Changing an antibody Fv against a DUF4440 protein

The target was a DUF4440 domain-containing protein from Actinomycetes: MTETTTARDFFDTYTRALLDRDATAIADLYAVPALIEFPGQAVAVSDRAQTEAFFAAAVGQYAGVNEARAEIDVIAETGHSRWVDVRWLHDGEPAERFVYQLVLTEGRWEIAVLTPMDT

The starting Fv, numbered sequentially along each chain, was: VH: QVQLVQSGAEVKKPGASVKVSCKASGYIGIFREIHWVRQAPGQGLEWMGWITFFGNVTNYAQKVQGRVTMTADTSTSTAYMDLRSLRSDDTAVYYCARNDRRRGLDVWGQGTTVTVSS VL: DIVMTQTPLSLSVTPGQPASISCKSSQSLLRVNGKNRLYWYLQKPGQPPQLLIYEASNRASGVPDRFSGSGSGTDFTLKISRVEAEDVGIYYCMQNYALPATFGQGTKVEIK

Predicted complex (target, then binder):
Amino acid sequence: MTETTTARDFFDTYTRALLDRDATAIADLYAVPALIEFPGQAVAVSDRAQTEAFFAAAVGQYAGVNEARAEIDVIAETGHSRWVDVRWLHDGEPAERFVYQLVLTEGRWEIAVLTPMDT
Amino acid sequence: QVQLVQSGAEVKKPGASVKVSCKASGYIGIFREIHWVRQAPGQGLEWMGWITFFGNVTNYAQKVQGRVTMTADTSTSTAYMDLRSLRSDDTAVYYCARNDRRRGLDVWGQGTTVTVSS
Amino acid sequence: DIVMTQTPLSLSVTPGQPASISCKSSQSLLRVNGKNRLYWYLQKPGQPPQLLIYEASNRASGVPDRFSGSGSGTDFTLKISRVEAEDVGIYYCMQNYALPATFGQGTKVEIK
């Protein structure tokens, strides 16, 4: 992933990694550190192995998902940071909504913040 | 299809503890919460709290705070609710439910009857 | 905590007649995006609650069109245009605007 990579290109790569249930490829798309923001509490991810282990445990949920599509709205950006509102569809049905911060570090875009949305 | 299957009925004495399990099948959402809701006999629904699979983040209702512990095992897609120092007024059916966020609590477990009697 | 108040608490309806249930919240449930965090559930005898209406007015999958939800902010209504025997049970409104999530007291609907 290079500095010219679009938000769409990033989420196409992430979608492939999720559908392939490839915890290693998923972990490569997350920054260290990264934050997952829940109501009242943030969970810090402090190393890549932590991210990979979580997704290795969790990706089995995608076994029944044939297609995933990210509907992307870039809501703010500068040269090193993009804030992206993403609505996920699984097999054509609404599944999730997250706001992500993507950061550019050493020529690579990575997820630094993920916030689950309730709308 | 997502399903939530709960552990079986429990009969307990006052002062004991109970641990109810809630196993999810299908896509539950790796960042989603499982909510716990109870219903005393002849009474309405009372929210108890929620837990996430990612990081075991919890939020507890004030009425049960200090007596409840919720945990989750991501690899088995199972959430647990442990209620300690049981009292007779903890007699209820305990439900787990998935929060779809937009659709709210859209999938419910079958319920687990917990009876607390001397 | 957001208090949810349902009226009536009990409703006895002749089959085929309409029914209406009110739910009022102690504060607005309206998000800045224009969506209300208000939900309706039906608990049939011996069953867990099932979702009927989400975001105040959207029918959940498989819910007949005789059920409709309306309202915004603090005042919400569930209507059943023609009550049928399978509609018997306790109806709950719920808010998911703020923690803790809270439910109305319930409205028992019976056929007379």
């Amino acid at each position: 992933m290079t500095e010219t990579t679009t938000a769409r290109d990033f989420f196409d790569t992430y979608t492939r990694a999720l559908l392939d249930r490839d915890a290693t490829a998923i972990a490569d798309l997350y920054a260290v550190p990264a934050l997952i923001e829940f109501p009242g509490q943030a969970v810090a991810v402090s190393d890549r192995a932590q991210t990979e282990a979580f997704f290795a445990a969790a990706v089995g949920q995608y076994a029944g998902v044939n297609e995933a599509r990210a509907e992307i709205d870039v809501i703010a950006e500068t040269g090193h940071s993009r804030w992206v509102d993403v609505r996920w569809l699984h097999d054509g049905e609404p599944a999730e909504r997250f706001v992500y911060q993507l950061v550019l570090t050493e020529g690579r875009w990575e997820i630094a913040v993920l916030t689950p949305m309730d709308t | 299809q997502v399903q939530l299957v709960q552990s079986g009925a429990e009969v307990k004495k006052p002062g004991a503890s109970v641990k109810v399990s809630c196993k999810a099948s299908g896509y539950i959402g790796i960042f989603r919460e499982i909510h716990w809701v109870r219903q005393a006999p002849g009474q309405g629904l009372e929210w108890m709290g929620w837990i996430t699979f990612f990081g075991n983040v919890t939020n507890y209702a004030q009425k049960v705070q200090g007596r409840v512990t919720m945990t989750a095992d991501t690899s088995t897609s199972t959430a647990y609710m442990d209620l300690r120092s049981l009292r007779s007024d903890d007699t209820a059916v305990y439900y787990c439910a998935r929060n779809d966020r937009r659709r709210g609590l859209d999938v419910w477990g079958q319920g687990t009857t917990v009876t607390v009697s001397s | 905590d957001i208090v949810m108040t349902q009226t009536p608490l009990s409703l006895s309806v002749t089959p085929g007649q309409p029914a209406s249930i009110s739910c009022k919240s102690s504060q607005s449930l309206l998000r800045v995006n224009g969506k209300n965090r208000l939900y309706w559930y039906l608990q049939k005898p011996g069953q867990p609650p099932q979702l009927l209406i989400y975001e105040a007015s959207n029918r959940a999958s498989g819910v007949p069109d005789r059920f409709s939800g309306s309202g915004s902010g603090t005042d919400f209504t569930l209507k059943i245009s023609r009550v049928e025997a399978e509609d018997v049970g306790i109806y709950y409104c719920m808010q998911n605007y703020a923690l803790p999530a809270t439910f109305g007291q319930g409205t028992k609907v019976e056929i007379k």

All structures and binding outcomes here were predicted from a modeled interface, not measured.

The first design made heavy-chain Phe31Val in CDR-H1 and Thr58Asn in CDR-H2, and it ranked far worse than the start. Phe31 had rested in a hydrophobic patch formed by target Ile36, Phe38, Phe98 and Leu114, while Thr58 only grazed target Gln41. Valine was probably too short to fill that patch, but the model could not place the variant reliably, and neither change was tested alone.

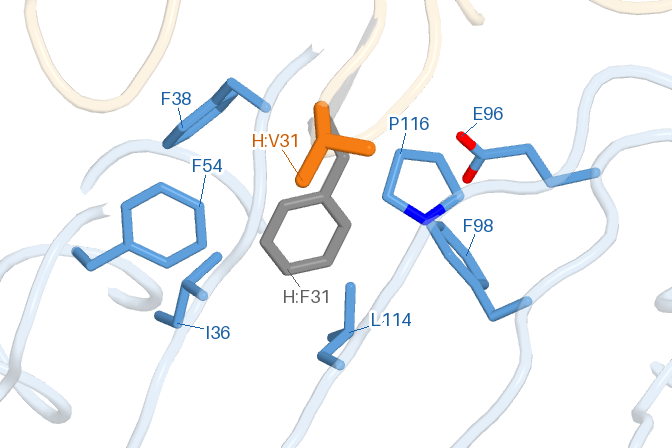
Heavy-chain Phe31Val, with the old side chain gray, the new one orange, and target residues including Ile36, Phe38, Phe98 and Leu114 blue. Throughout, dashed lines are the polar contacts of just the one model drawn; a bond that most other predictions lack is treated as absent in the text.

Next came heavy-chain Phe31Met, Thr58His and Asp100Ile, a design far less likely to bind, by the model. No dependable complex emerged. Asp100, in CDR-H3, had only brushed target Ala95, so Phe31 again had the most contact to lose. Methionine is hydrophobic and fairly large, but a flexible chain may be a poor substitute for a flat ring among aromatic neighbors.

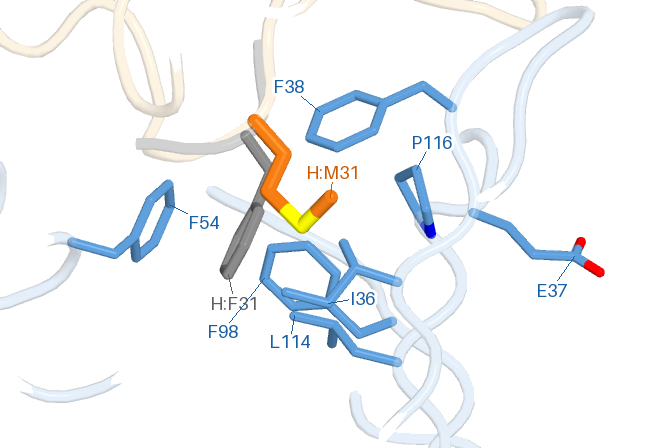
Heavy-chain Phe31Met with target Ile36, Phe38, Phe98 and Leu114.

Heavy-chain Tyr27Asp with Thr52Trp ranked worse. In CDR-H1, Tyr27 had lain against target Gln61, Tyr62, His90 and Glu96, hydrogen bonding to the last. Aspartate kept only a faint contact with Gln61, and its charge may have been unwelcome near Glu96. In CDR-H2, Trp52 reached target Ile36, Phe38 and Phe54, but heavy-chain Phe31 lost target Phe38, suggesting that the bulky ring competed with existing packing.

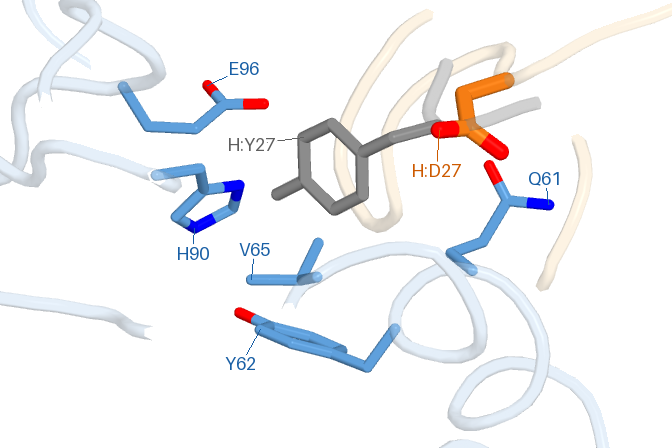
Heavy-chain Tyr27Asp with target Gln61, Tyr62, His90 and Glu96.

With heavy-chain Tyr27Thr and Phe31Val, predicted affinity decreased sharply. Both CDR-H1 rings became small, branched side chains, which likely could not span the same surfaces or reach target Glu96. The binding geometry was too uncertain to confirm this.

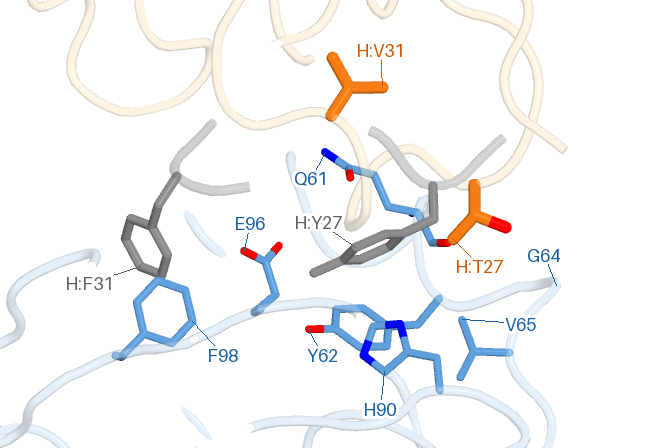
Heavy-chain Tyr27Thr and Phe31Val laid onto the earlier design's pose, with target Gln61, Tyr62, Glu96 and Phe98.

Heavy-chain Tyr27Arg and Thr58Val ranked about the same as the start, which remained the running best. Arg27 gave up the hydrogen bond to target Glu96, but lay along target Gln61 and Val65 and bonded to the backbone of Ala63. Val58 used its own backbone to bond to target Gln41. Meanwhile, heavy-chain Phe54 traded target Ile36, Phe38 and Val43 for Ala57 and Ala58. The gains and losses apparently balanced.

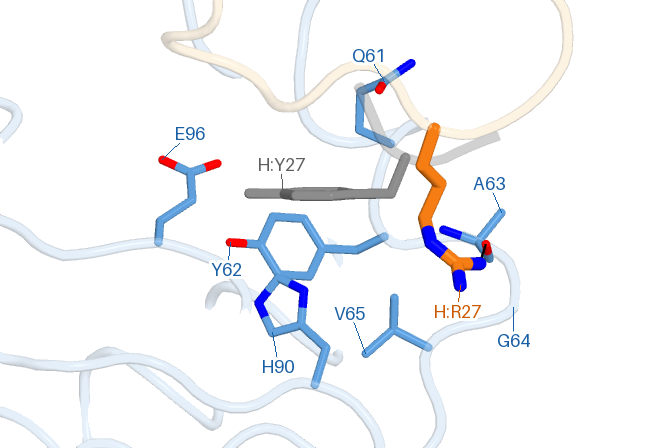
Heavy-chain Tyr27Arg with target Gln61, Ala63, Val65 and Glu96.

Combining heavy-chain Ile28Gln and Phe54Ile with light-chain Arg37His gave a design that ranked far worse. It had no trustworthy pose, leaving only the old contacts as clues. Heavy-chain Phe54 had covered target Ile36, Phe38, Val43 and Phe54, and Arg37, in CDR-L1, had hydrogen bonded to the backbone of target Asp118. Shorter side chains may have fallen short at both sites. Ile28 had bonded to target Gln61 through its backbone, which glutamine could in principle also do.

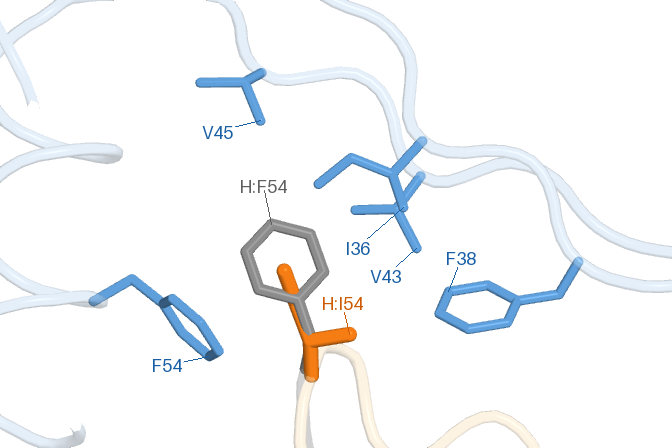
Heavy-chain Phe54Ile with target Ile36, Phe38, Val43 and Phe54.

The model rated heavy-chain Arg32Met plus Phe53Trp much less likely to bind, and settled on no clear arrangement. Arg32, in CDR-H1, had formed a salt bridge with target Glu96 and a hydrogen bond to the backbone of Ala95. Methionine's neutral side chain replaces neither, a plausible cause. Phe53, in CDR-H2, had scarcely met target Phe54, though a larger ring could have disturbed its loop.

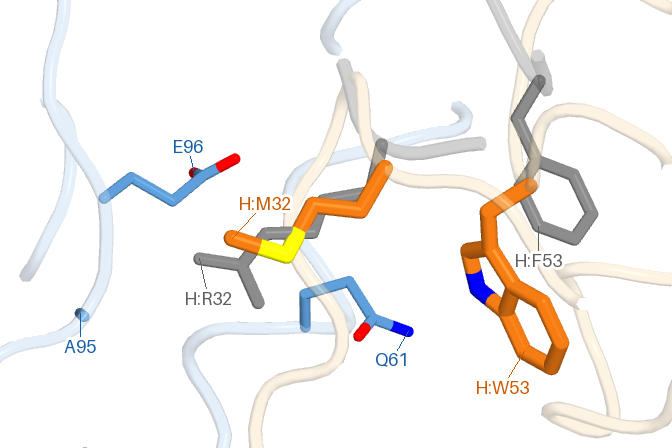
Heavy-chain Arg32Met and Phe53Trp with target Gln61, Ala95 and Glu96.

Heavy-chain Tyr27Asn and Phe31Leu brought a large decrease in predicted affinity. The new contacts could not be read with confidence. Leucine kept position 31 hydrophobic, yet this design fared like those with valine or methionine, suggesting that the patch around target Phe38 and Phe98 preferred a ring. Losing Tyr27's broad packing may have contributed too.

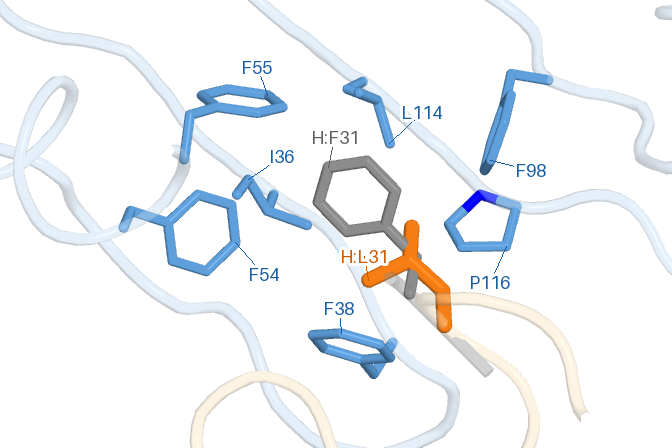
Heavy-chain Phe31Leu with target Ile36, Phe38, Phe98 and Leu114.

Heavy-chain Gly29Ala with Thr52Ile left the ranking essentially unchanged, and the design was not kept. Ile52 sat against target Phe38 as threonine had. Ala29 lost glycine's backbone hydrogen bond to target Gln61, and nearby heavy-chain Tyr27 let go of target Glu96. New bonds from heavy-chain Arg32 and Arg101 to the target backbone at Met117 and Thr119, respectively, may have compensated.

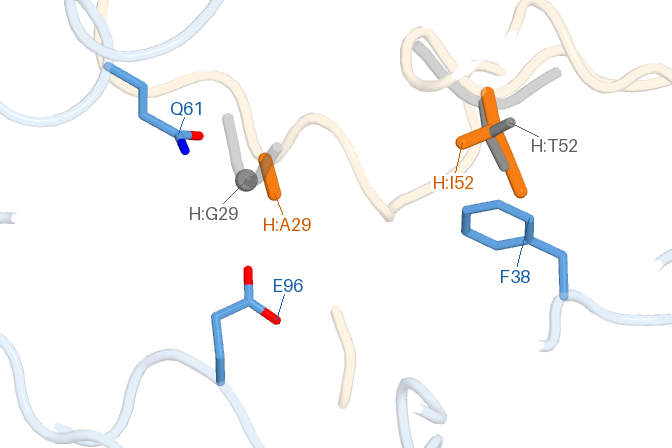
Heavy-chain Gly29Ala and Thr52Ile with target Phe38, Gln61 and Glu96.

A design carrying heavy-chain Tyr27Val and Phe54Thr ranked far worse than the start. It removed one ring from beside target Tyr62 and His90 and another from beside target Ile36 and Phe38. Lost packing at both sites was a reasonable explanation, though there was no reliable structure to check.

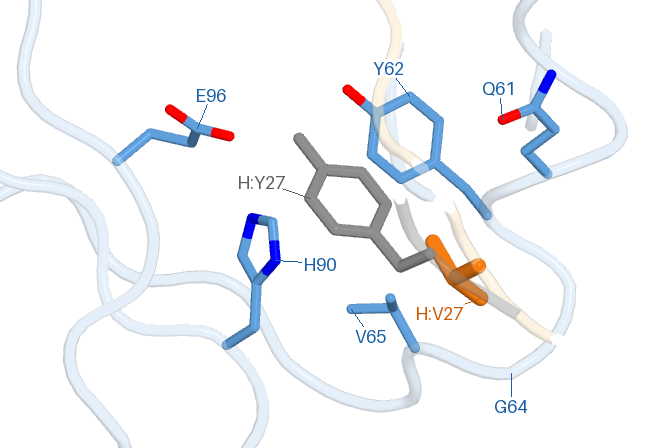
Heavy-chain Tyr27Val with target Gln61, Tyr62, His90 and Glu96.

With heavy-chain Thr52Ile and Arg102Phe, predicted affinity increased, and this design became the running best. Arg102, in CDR-H3, had only skimmed target Asp118 and Thr119, whereas phenylalanine lay across Pro94, Ala95, Glu96 and Thr119. Ile52 offered target Phe38 a more hydrophobic partner. The added CDR-H3 packing looked like the larger contribution, since Thr52Ile had brought no net gain alongside Gly29Ala, but neither change was isolated.

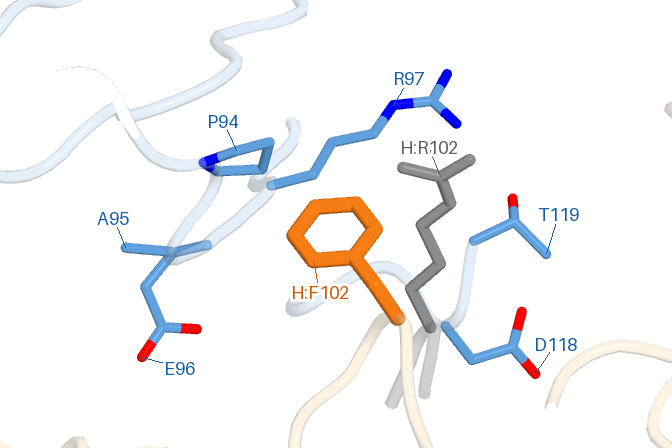
Heavy-chain Arg102Phe with target Pro94, Ala95, Glu96 and Thr119.

On that background, heavy-chain Ile52Phe and Val57Gly with light-chain Arg37Asn made binding far less likely, by the model. No convincing pose was found. Glycine removed a CDR-H2 side chain that had touched target Phe38 and Gln41, and asparagine could not keep Arg37's salt bridge to target Asp118. A ring at position 52 may also have crowded its neighbors, as tryptophan seemed to.

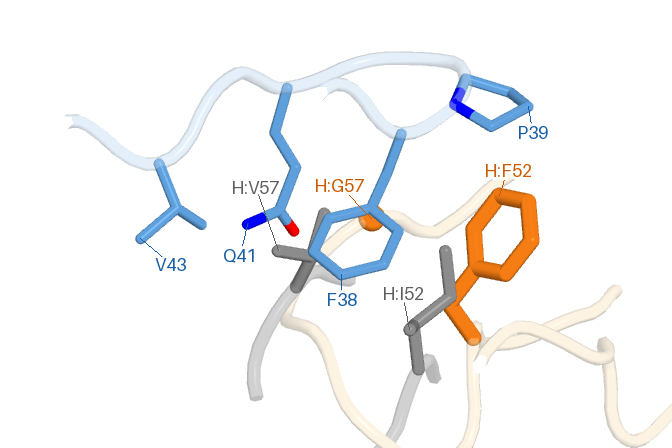
Heavy-chain Val57Gly and Ile52Phe with target Phe38, Pro39, Gln41 and Val43.

Heavy-chain Gly55Phe with light-chain Val32Ser and Tyr97Phe ranked better, and all three changes were carried forward. In CDR-H2, glycine had hardly reached target Phe54, while the new ring nestled against target Ile36, Phe38 and Phe54. Heavy-chain Phe31 also picked up target Pro116, although heavy-chain Tyr27 lost some packing. Neither light-chain position, in CDR-L1 and CDR-L3, contacted the target consistently before or after, so fuller coverage of the hydrophobic patch was a plausible but unproven reason.

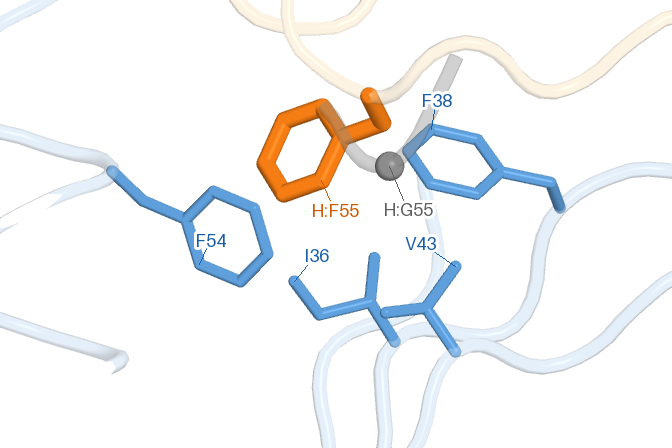
Heavy-chain Gly55Phe with target Ile36, Phe38, Val43 and Phe54.

Light-chain Arg37Tyr and Phe97Asn decreased predicted affinity against this new running best and were dropped. Tyr37 still leaned on target Asp118, but lacked arginine's salt bridge, its hydrogen bond to that residue's backbone and its contact with target Thr119. Position 97 still had no lasting contact. Packing alone seemed a poor replacement for a positive charge beside the aspartate, though an indirect effect of Asn97 remained possible.

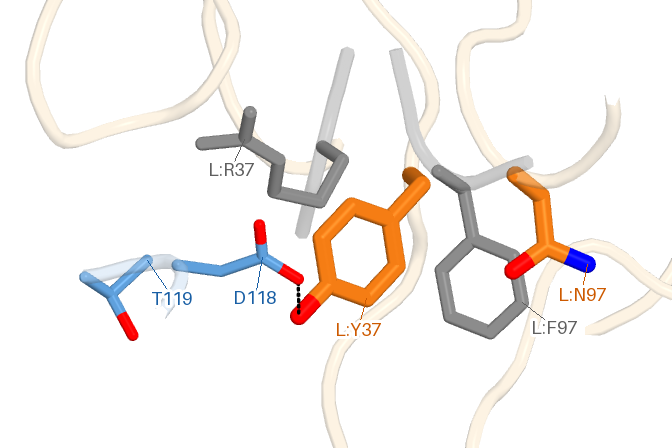
Light-chain Arg37Tyr and Phe97Asn with target Asp118 and Thr119.

Heavy-chain Arg101Tyr with the reversion Phe102Arg was more likely to bind, by the model, and became the running best. Arg101 had touched target Glu96, Arg97 and Asp118, placing its positive charge close to that of Arg97. Neutral Tyr101 spread over target Pro94, Ala95, Glu96, Arg97 and Thr119, with a backbone-to-backbone hydrogen bond to Thr119. Phe102 had by then retained only target Pro94, so returning to a loosely touching arginine probably cost little. Together, the changes appeared to relieve repulsion while keeping a ring on this surface.

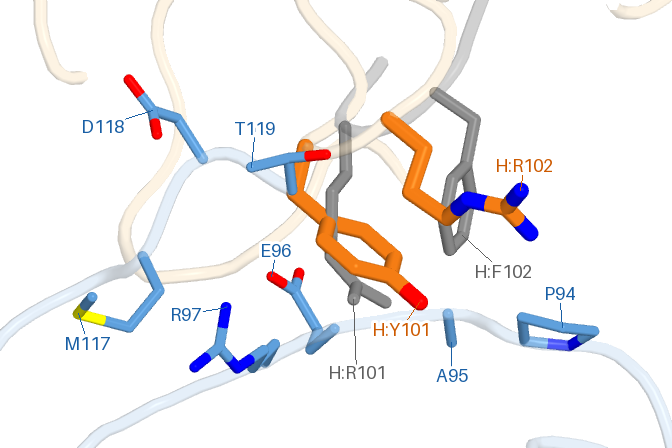
Heavy-chain Arg101Tyr and Phe102Arg with target Pro94, Glu96, Arg97 and Thr119.

Heavy-chain Ile30Leu with light-chain Glu55His ranked worse and was set aside. Ile30, in CDR-H1, had fitted against the target's helical residues Phe55, Ala58, Gln61 and Tyr62. Leucine kept only Ala58 and Tyr62 of these, while adding a backbone bond to target Glu96, and heavy-chain Gly26 lost its bond to target Gln61. In CDR-L2, His55 still hydrogen bonded to target Thr119, now to its backbone. A looser fit along the helix may have explained the decline, but histidine could have shared the blame.

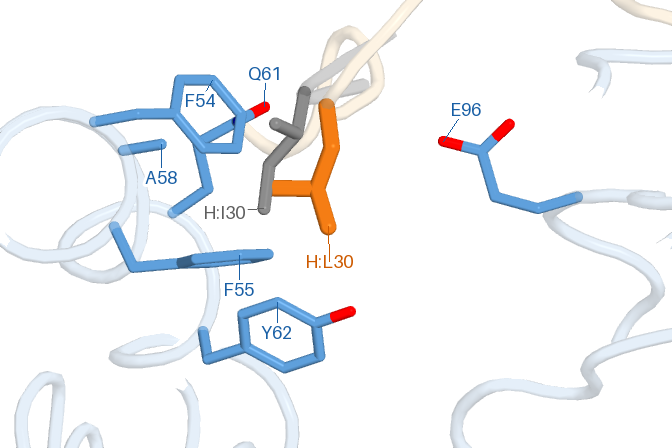
Heavy-chain Ile30Leu with target Phe55, Ala58, Gln61 and Tyr62.

The best design overall carried heavy-chain Thr52Ile, Gly55Phe and Arg101Tyr with light-chain Val32Ser and Tyr97Phe, and it ranked far better than the start. Its sequence was: VH: QVQLVQSGAEVKKPGASVKVSCKASGYIGIFREIHWVRQAPGQGLEWMGWIIFFFNVTNYAQKVQGRVTMTADTSTSTAYMDLRSLRSDDTAVYYCARNDYRRGLDVWGQGTTVTVSS VL: DIVMTQTPLSLSVTPGQPASISCKSSQSLLRSNGKNRLYWYLQKPGQPPQLLIYEASNRASGVPDRFSGSGSGTDFTLKISRVEAEDVGIYYCMQNFALPATFGQGTKVEIK

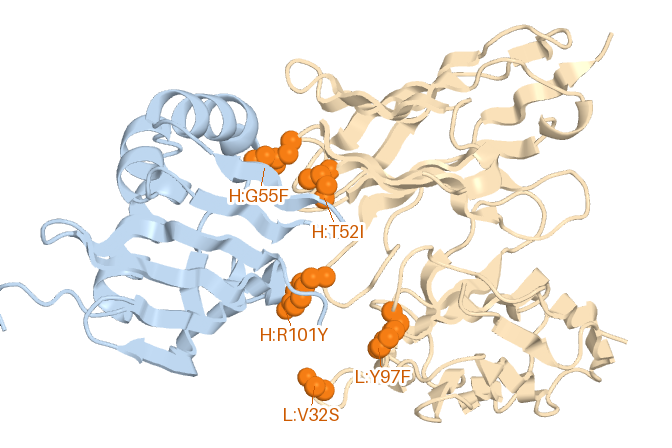
The whole final complex, with the target pale blue, the binder pale orange and the side chains that differ from the start as orange spheres.

Taken together, the predictions favored aromatic rings at heavy-chain 31 and 55, covering the hydrophobic surface around target Ile36 and Phe38. They favored supporting these with mid-sized side chains at heavy-chain 52 and 57, and keeping heavy-chain Ile30 and Phe54 against the helix. Heavy-chain 27 suited a long side chain able to pack and hydrogen bond, either tyrosine or, in one pairing, arginine. At the polar edge, the model preferred heavy-chain Arg32 facing target Glu96, light-chain Arg37 facing target Asp118, and a neutral CDR-H3 ring, best as Tyr101, over target Pro94 to Arg97.

The predictions disfavored designs with small residues at heavy-chain 27, no ring at heavy-chain 31 or 54, a bulky ring at heavy-chain 52, or either of those salt-bridging arginines removed. They also suggested keeping positive charge away from target Arg97. Because every design combined changes, these preferences were inferences, firmest where the same pattern recurred.